# Design review: a minibinder for an Amycolatopsis DUF4440 protein

The target is a DUF4440 domain-containing protein from Amycolatopsis, and the sequence used here may be a single domain of it.

Target sequence: MTTTESGTSSREADIEAIKQVIADFQYAHANQLVDEYMSLFKKDAIATMAGGKVLLGHDELIGHVRTAYARKSEGVSTYELVHLQFIRPDVAAVKLHQVHTSDTDDDLRNEGTPLWILTREEDGRWWLAATQNTPVLKD

The binder has 66 residues and starts as: DIIQRLLYFPDDGFMDLETAKRLKKEIAEYLKDYGDELSPKIRELLIKQYKRLKKFIEETEEIEKR

Backbone model:
């Protein structure tokens, strides 16, 4: 008879926590919530946007997010989990499929394939350590 | 291909001003250099994309002034 020892975290709990980070990201982005968005990122996180803009750490990222969320939202972005891989017990790589559609311009639709790196820190939470989006070109 | 890249608006909600300005300039130059050789449909799409980028740039610059 064997049972999986419960340490500080189980694999199933880690998977659910990471899925929750994805959900929180999508919620913050959809509602243009600067503080909620920023709360998901480590202070030294690396973010690279679909256009190639590199933002290093909270100070650079928050400035960009504030500007972006001050613009009126004209659509919906969704983020679907494609693949989750534990590189180490406390380091995960996440592949997503991102779709953005415009409420006001039927021709404006874009897709991306983000790769996120998350780490579980001493507080027991999973944090975004790096994000990168790669646009998908169509027809 | 260059037309596909110019017609793609890489906006996941986080388009930056530098990228938008570069794309707008590239579209303007492409239309200047090759506009007469494009199908009417492709030319129309590039002009529409140019206008989207112009509006985005103007709006973003207004926000950054505040």
């Amino acid at each position: 008879m064997t049972t999986t020892e419960s340490g500080t975290s189980s694999r199933e709990a880690d998977i659910e926590a990471i899925k929750q980070v994805i959900a929180d990201f999508q919620y913050a982005h959809a509602n243009q919530l600067v503080d909620e968005y920023m709360s998901l990122f480590k202070k030294d996180a690396i973010a690279t946007m679909a256009g190639g803009k590199v933002l290093l750490g909270h100070d650079e990222l928050i400035g960009h997010v504030r500007t972006a969320y001050a613009r009126k939202s004209e659509g919906v972005s969704t983020y679907e989990l494609v693949h989750l891989q534990f590189i180490r017990p406390d380091v995960a790589a996440v592949k997503l499929h991102q779709v953005h559609t415009s409420d006001t311009d039927d021709d404006l639709r874009n897709e991306g394939t983000p790769l996120w790196i998350l780490t579980r820190e001493e507080d027991g939470r999973w944090w975004l350590a790096a994000t990168q989006n790669t646009p998908v070109l169509k027809d | 291909d260059i037309i596909q890249r110019l017609l793609y608006f890489p906006d996941d909600g986080f388009m930056d001003l530098e990228t938008a300005k570069r794309l707008k300039k590239e579209i303007a130059e492409y239309l200047k250099d090759y506009g007469d050789e494009l199908s009417p449909k492709i030319r129309e799409l590039l002009i529409k994309q140019y206008k989207r980028l112009k509006k985005f740039i103007e709006e973003t610059e207004e926000i950054e002034k505040r």

The target's site draws on helices (His29, Tyr37, His64 to Ala70), strands (Met49, Lys53, Asn110, Asn133) and loops (Arg71, Asp105, Asp107, Leu137). The binder meets it mainly with its third helix and the loop between its first two helices.

Every structure and binding effect here is computed, not measured. Each round mutates the parent sequence, meaning the best design so far, and is judged against it.

## Round 1: F14G and E18G

The binder's loop residue Phe14 rests against the target's His29, Tyr37, Met49, His64, Ala68 and Tyr69, with a backbone hydrogen bond to His64. Binder Glu18, in helix 2, has no consistent partner. With both turned to glycine, predicted binding goes down.

The model finds no reliable placement for the variant. Emptying a largely aromatic pocket is the likely cost, though glycine could also weaken helix 2.

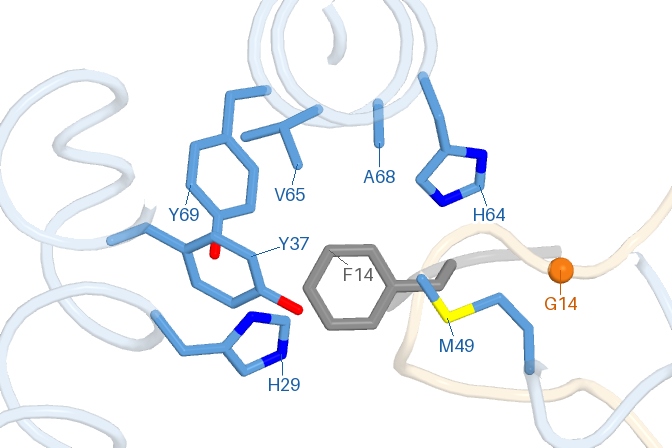
F14G beside target His29, Tyr37, Met49 and Tyr69, with the old side chain gray, the new one orange and target residues blue. Only one of the repeated predictions is pictured each time, with dashes for its possible hydrogen bonds; the text goes by what most predictions agree on, which may be fewer bonds.

## Round 2: F14Y and T60S

F14Y adds a hydroxyl to the same ring, while T60S trims a helix 3 residue that hydrogen-bonds to target Arg71. Against the parent sequence, the predicted hold is far looser.

Again the binder's position is uncertain. The pocket may not accommodate a hydroxyl, but the two mutations cannot be separated.

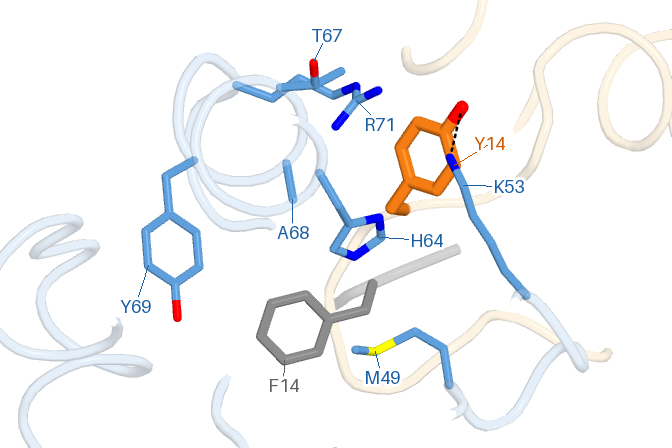
F14Y with target Met49, His64, Ala68 and Tyr69.

## Round 3: I63T

Ile63, on binder helix 3, lies against target Thr67, Ala70 and Arg71. In this model, I63T appears to leave the binder worse at binding.

Threonine keeps only Ala70. Binder Leu45 reaches target Asp107, but binder Thr60 loses its bond to Arg71 and binder Arg52 its salt bridge to Asp105. A smaller, more polar side chain probably seats the helix less well.

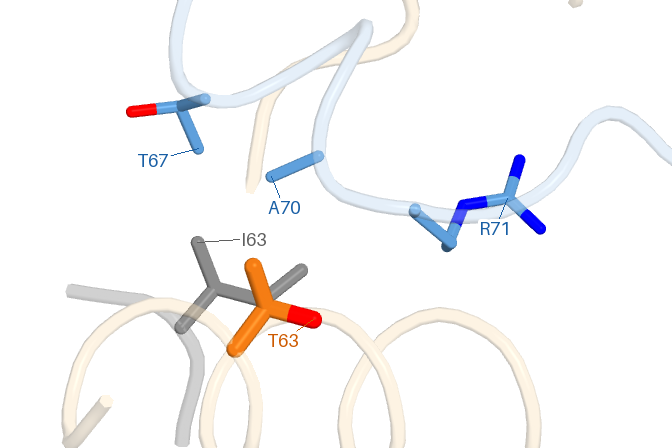
I63T with target Thr67, Ala70 and Arg71.

## Round 4: D16L

The binder's loop residue Asp16 sits against target Lys53. D16L sends predicted binding downward.

Leucine still touches the lysine, but the loop loses hydrogen bonds to target Asn133 and His64 while gaining one to Arg71. Aspartate may suit its positive neighbour better, or help shape the loop.

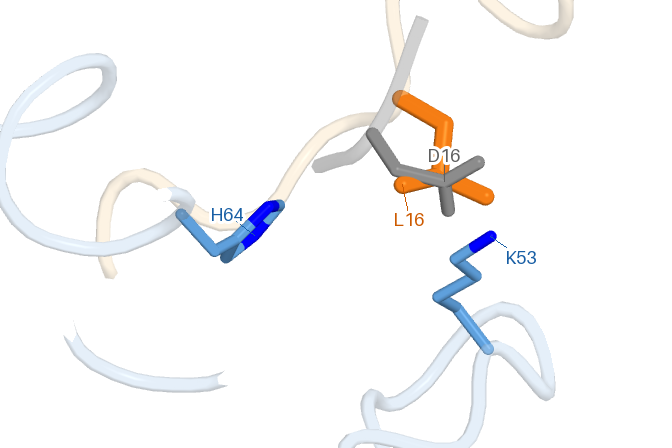
D16L with target Lys53 and His64.

## Round 5: M15G

Binder Met15, also in the loop, only grazes target His64 and Arg71. The M15G variant's computed hold is about as firm as before, and the parent sequence stays.

The loop gains backbone hydrogen bonds to target Arg71 and Ser77, while binder Phe9 loses its contacts with Leu108 and Asn110. The methionine side chain seems to contribute little.

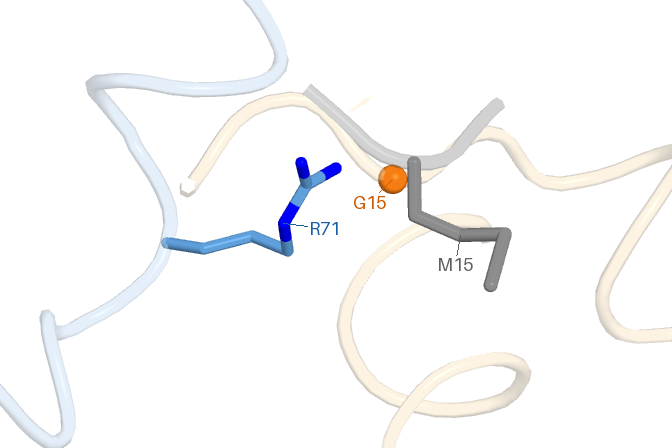
M15G with target Arg71.

## Round 6: Y8N

Tyr8, early in the binder's loop, leans on target Asn110, Pro135 and Leu137. Y8N appears to improve binding in the model and enters the parent sequence.

Asparagine keeps only the Leu137 contact, so the contacts do not explain the gain. A smaller polar residue may simply fit this spot more easily.

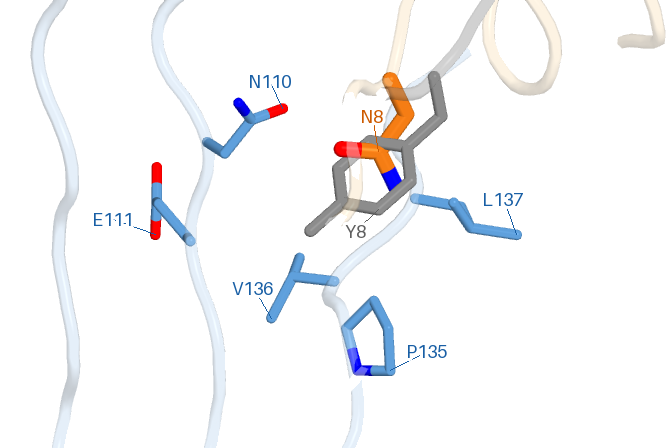
Y8N with target Asn110, Pro135 and Leu137.

## Round 7: F14E

F14E puts a carboxylate in place of the binder ring that fills the target pocket around His29, Tyr37 and Tyr69. Predicted binding falls steeply.

No convincing complex emerges. This single mutation suggests that the pocket needs its hydrophobic occupant and is a poor home for a charge.

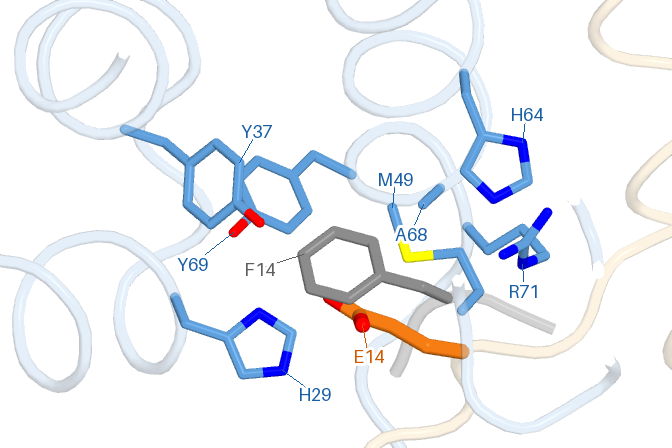
F14E, laid onto the earlier design's pose, with target His29, Tyr37, Met49 and Tyr69.

## Round 8: F9R and E64R

Binder Phe9 now contributes a backbone hydrogen bond to target Asn110, and binder Glu64, on helix 3, skims target Thr67. With arginine at both positions, the modelled hold is much looser.

Arg9 merely brushes target Glu74 and Asn110, and Arg64 finds no lasting partner. The lost hydrogen bond may matter, but either mutation could be responsible.

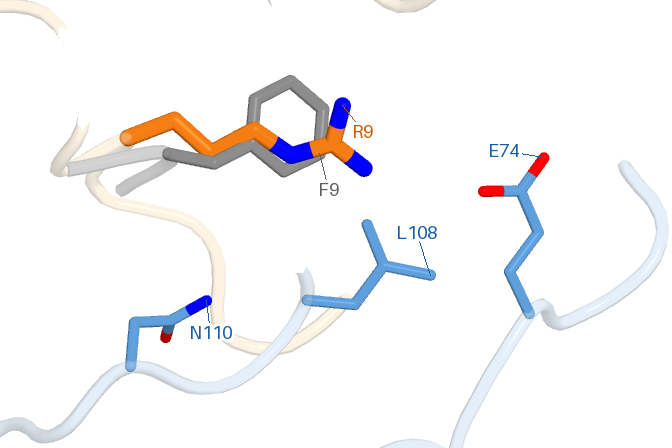
F9R with target Glu74, Leu108 and Asn110.

## Round 9: G13F

The binder's loop residue Gly13 makes only glancing contact with target His29, Ala68, Arg71 and Ser77. The model has G13F binding better, and the mutation is carried forward.

The loop shifts register. Phe13 takes over the pocket, touching target His29, Tyr37, His64, Val65, Ala68 and Tyr69 and making the backbone bond to His64. Binder Phe14 now lies on target Met49 and pairs its backbone with Ala50. Binder Asp12 gives up its bonds to His29 and Asn133, while Asp11 bonds to His29 and Ser77. The gain plausibly comes from engaging the pocket and the neighbouring strand with separate residues.

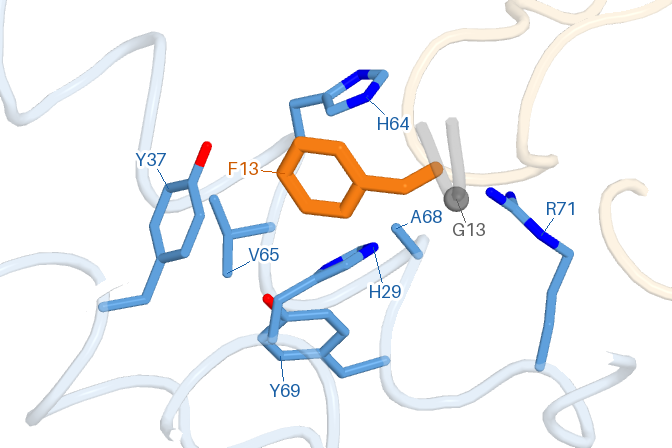
G13F with target His29, Tyr37, His64, Val65 and Tyr69.

## Round 10: F13L and R52E

F13L replaces the binder's new pocket ring, and R52E reverses the charge of a helix 3 residue resting on target Leu108. Predicted binding drops sharply.

Leucine keeps target His29, Tyr37, Val65 and the backbone bond, but no longer lies against His64, Ala68 or Tyr69. Binder Glu52 ends up near target Glu74. An underfilled pocket and charge repulsion could both contribute.

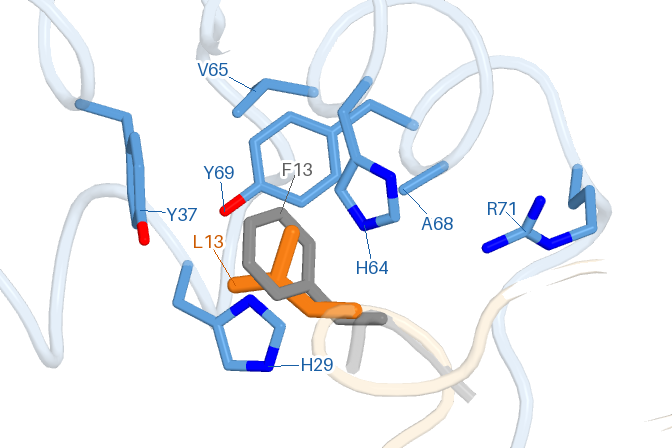
F13L with target His29, Tyr37, Val65, Ala68 and Tyr69.

## Round 11: F14E

F14E returns, now with binder Phe14 lying on target Met49 and backbone-paired to Ala50. The predicted hold is neither firmer nor looser, so the parent sequence stands.

Glutamate touches target Met49 and hydrogen-bonds to Asn133 and the Ala50 backbone, while its own backbone pairs with Gly51. Binder Asp11 trades its His29 and Ser77 bonds for one to Gln98. Unlike in round 7, Phe13 fills the pocket, which probably frees position 14 to be polar.

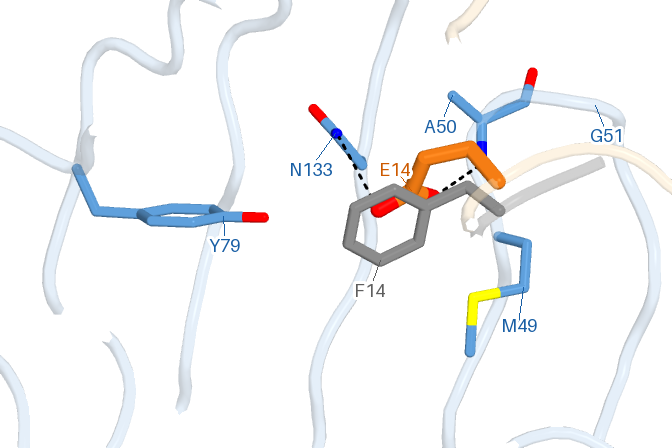
F14E with target Met49, Ala50, Gly51 and Asn133.

## Round 12: K48R and E64D

Lys48, on binder helix 3, forms salt bridges with target Asp105 and Asp107 and lies against Asp105 and Leu108. Binder Glu64 just reaches target Thr67. In the model, K48R with E64D leaves the binder worse at binding.

Arginine keeps only the Asp105 bridge, while Asp64 stays as marginal as before. Lysine may fit the acidic loop better, though it is not tested separately.

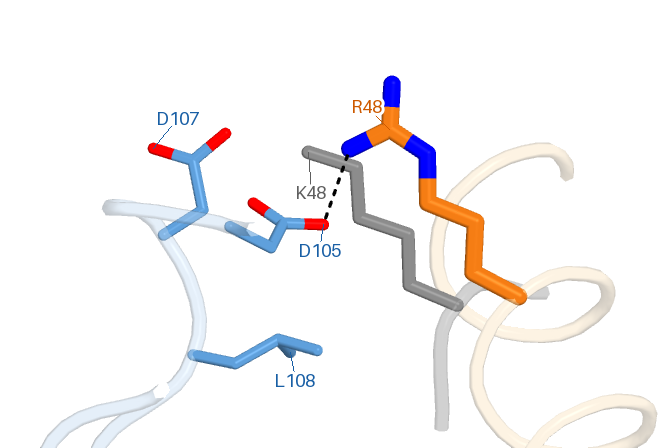
K48R with target Asp105, Asp107 and Leu108.

## Round 13: F9N

Binder Phe9 engages the target through its backbone bond to Asn110. F9N moves predicted binding far downward.

The variant cannot be placed with confidence. A backbone contact does not explain such sensitivity, so the hydrophobic side chain may support the binder's own loop.

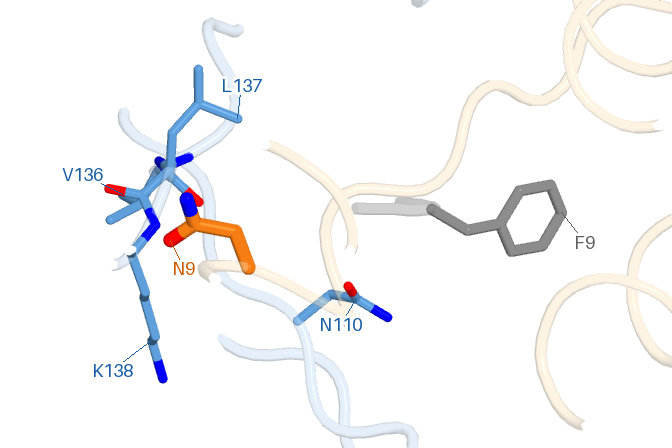
F9N, laid onto the earlier design's pose, with target Asn110, Val136, Leu137 and Lys138.

## Round 14: D11S and F14W

Binder Asp11 hydrogen-bonds to target His29 and Ser77 and touches His100, while binder Phe14 lies on Met49 and pairs with Ala50. With D11S and F14W the computed hold is firmer, and both join the parent sequence.

Serine keeps only His100. Tryptophan retains the old contacts, reaches target Asn133 and hydrogen-bonds to Tyr79. Binder Phe9 settles on target Ala50 and Gly51, and Pro10 gains a backbone bond to Gln98. The loop may sit more snugly, but neither mutation can take sole credit.

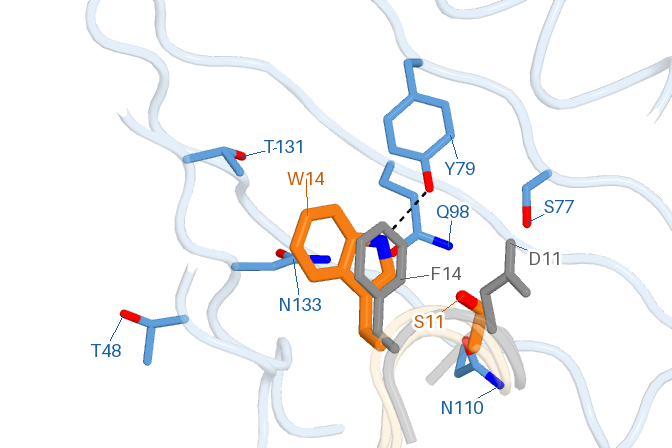
F14W and D11S with target Ser77, Tyr79, Gln98 and Asn133.

## Round 15: E59W

Glu59, on binder helix 3, rests on target Arg71. E59W appears to leave modelled binding no better or worse, and it is not kept.

Tryptophan touches target Lys72 as well as Arg71, and the binder's loop picks up further contacts. The extra surface may only offset the loss of a negative charge beside these basic residues.

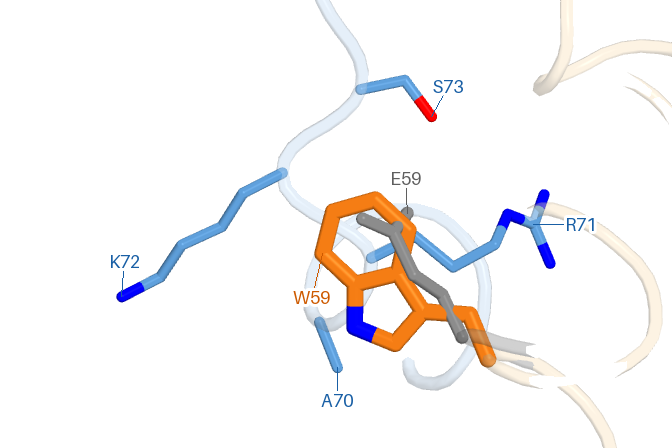
E59W with target Arg71 and Lys72.

## Round 16: N8I and M15S

Binder Asn8 touches target Leu137, and binder Met15 grazes target His64. For N8I with M15S, the predicted direction is downward.

Isoleucine adds target Pro135 and serine stays peripheral, but the Phe9 and Pro10 contacts gained in round 14 disappear. Together with round 6, this hints that hydrophobic bulk at position 8 is unhelpful, although M15S may share the blame.

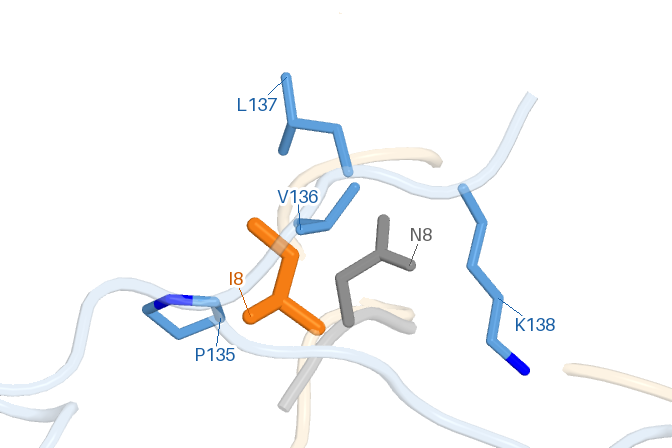
N8I with target Pro135 and Leu137.

## Round 17: F9L and W14E

Binder Phe9 lies on target Ala50 and Gly51 and bonds to Asn110. Binder Trp14 contacts target Met49, Ala50, Tyr79 and Asn133. With F9L and W14E, the predicted hold is firmer, and the pair is carried forward.

Leu9 only skims target Asn110, and binder Pro10 loses Gln98, Asn133 and Pro135. Glu14 rebuilds its round 11 hydrogen bonds to Ala50, Gly51 and Asn133, and binder Phe13 extends to Met49. That network may help, but glutamate made no difference in round 11, so the gain may depend on Leu9 or Ser11.

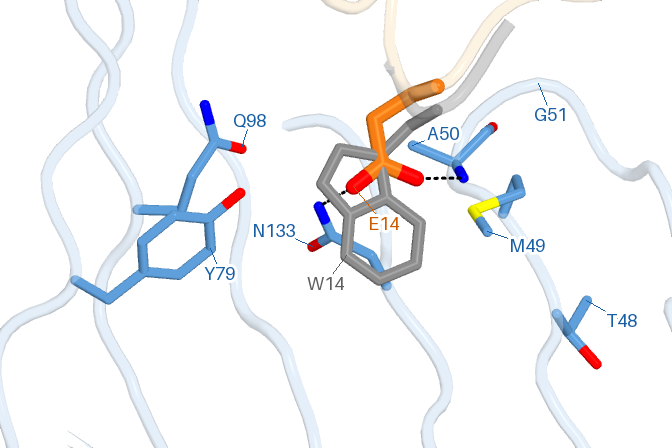
W14E with target Met49, Ala50, Gly51, Tyr79 and Asn133.

## Round 18: E14V and D16W

Binder Glu14 bonds to target Ala50, Gly51 and Asn133, and binder Asp16 sits against target Lys53. In this model, E14V with D16W leaves the binder far worse at binding.

No dependable arrangement is found. Valine cannot form side-chain hydrogen bonds, though phenylalanine managed here without them. Tryptophan may crowd Lys53, and it removes the same charge as D16L did.

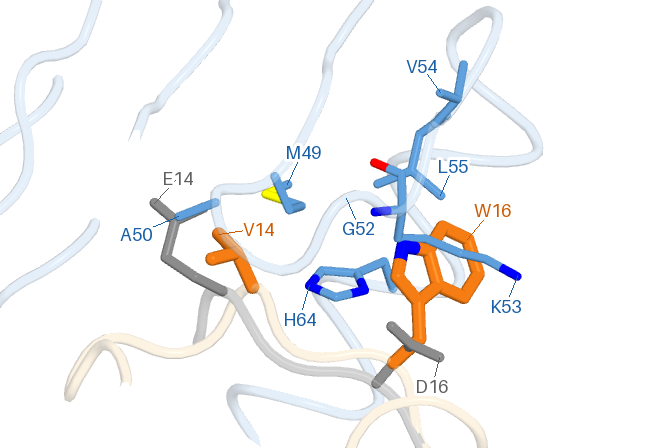
E14V and D16W, laid onto the earlier design's pose, with target Met49, Ala50, Lys53 and His64.

## Round 19: D12A

The binder's loop residue Asp12 makes a backbone hydrogen bond to target Arg71. D12A shifts predicted binding neither way, and the parent sequence is retained.

Alanine keeps the bond, suggesting that the backbone does the work here.

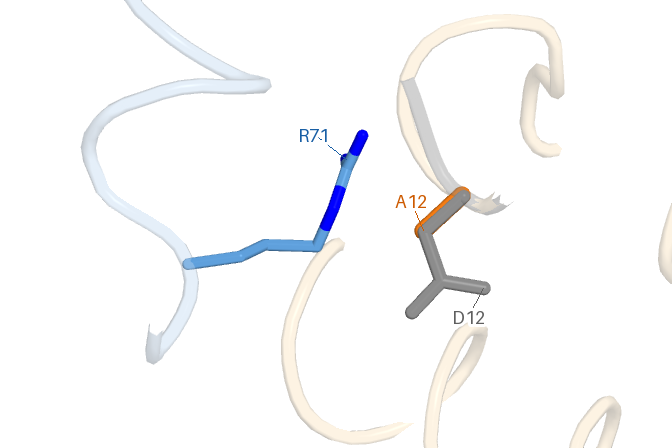
D12A with target Arg71.

## The final design

The best design comes from round 17 and carries Y8N, F9L, D11S, G13F and F14E. It is predicted to bind far better than the start, with a confidently modelled interface.

Final sequence: DIIQRLLNLPSDFEMDLETAKRLKKEIAEYLKDYGDELSPKIRELLIKQYKRLKKFIEETEEIEKR

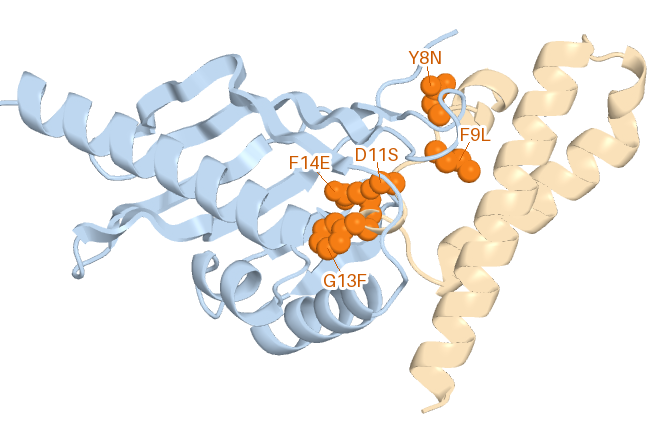
The whole final complex, target pale blue and binder pale orange, with side chains that differ from the start as orange spheres.

## What this target wants

Above all, the predictions favor a phenylalanine in the target pocket formed by His29, Tyr37, His64, Val65, Ala68 and Tyr69, best supplied from binder position 13. With that pocket filled, binder position 14 accepts an aromatic residue or a glutamate that bonds to target Ala50, Gly51 and Asn133. Elsewhere in the binder's loop, they favor asparagine at 8, a hydrophobic residue at 9 and aspartate at 16, beside target Lys53. Serine at 11 has support only in combination, and positions 12 and 15 tolerate smaller side chains.

On binder helix 3, they favor Lys48 facing target Asp105 and Asp107, and Ile63 against target Ala70 and Arg71. Binder Phe56, Glu59 and Thr60 also meet Arg71.

The predictions disfavor leaving the pocket empty or charged, polar residues at binder positions 9 and 63, and hydrophobic ones at 16. On paired evidence only, they also disfavor leucine or tyrosine in the pocket and an acid at binder position 52. Added contacts alone do not reliably improve predicted binding, and a mutation's effect can change once the loop shifts.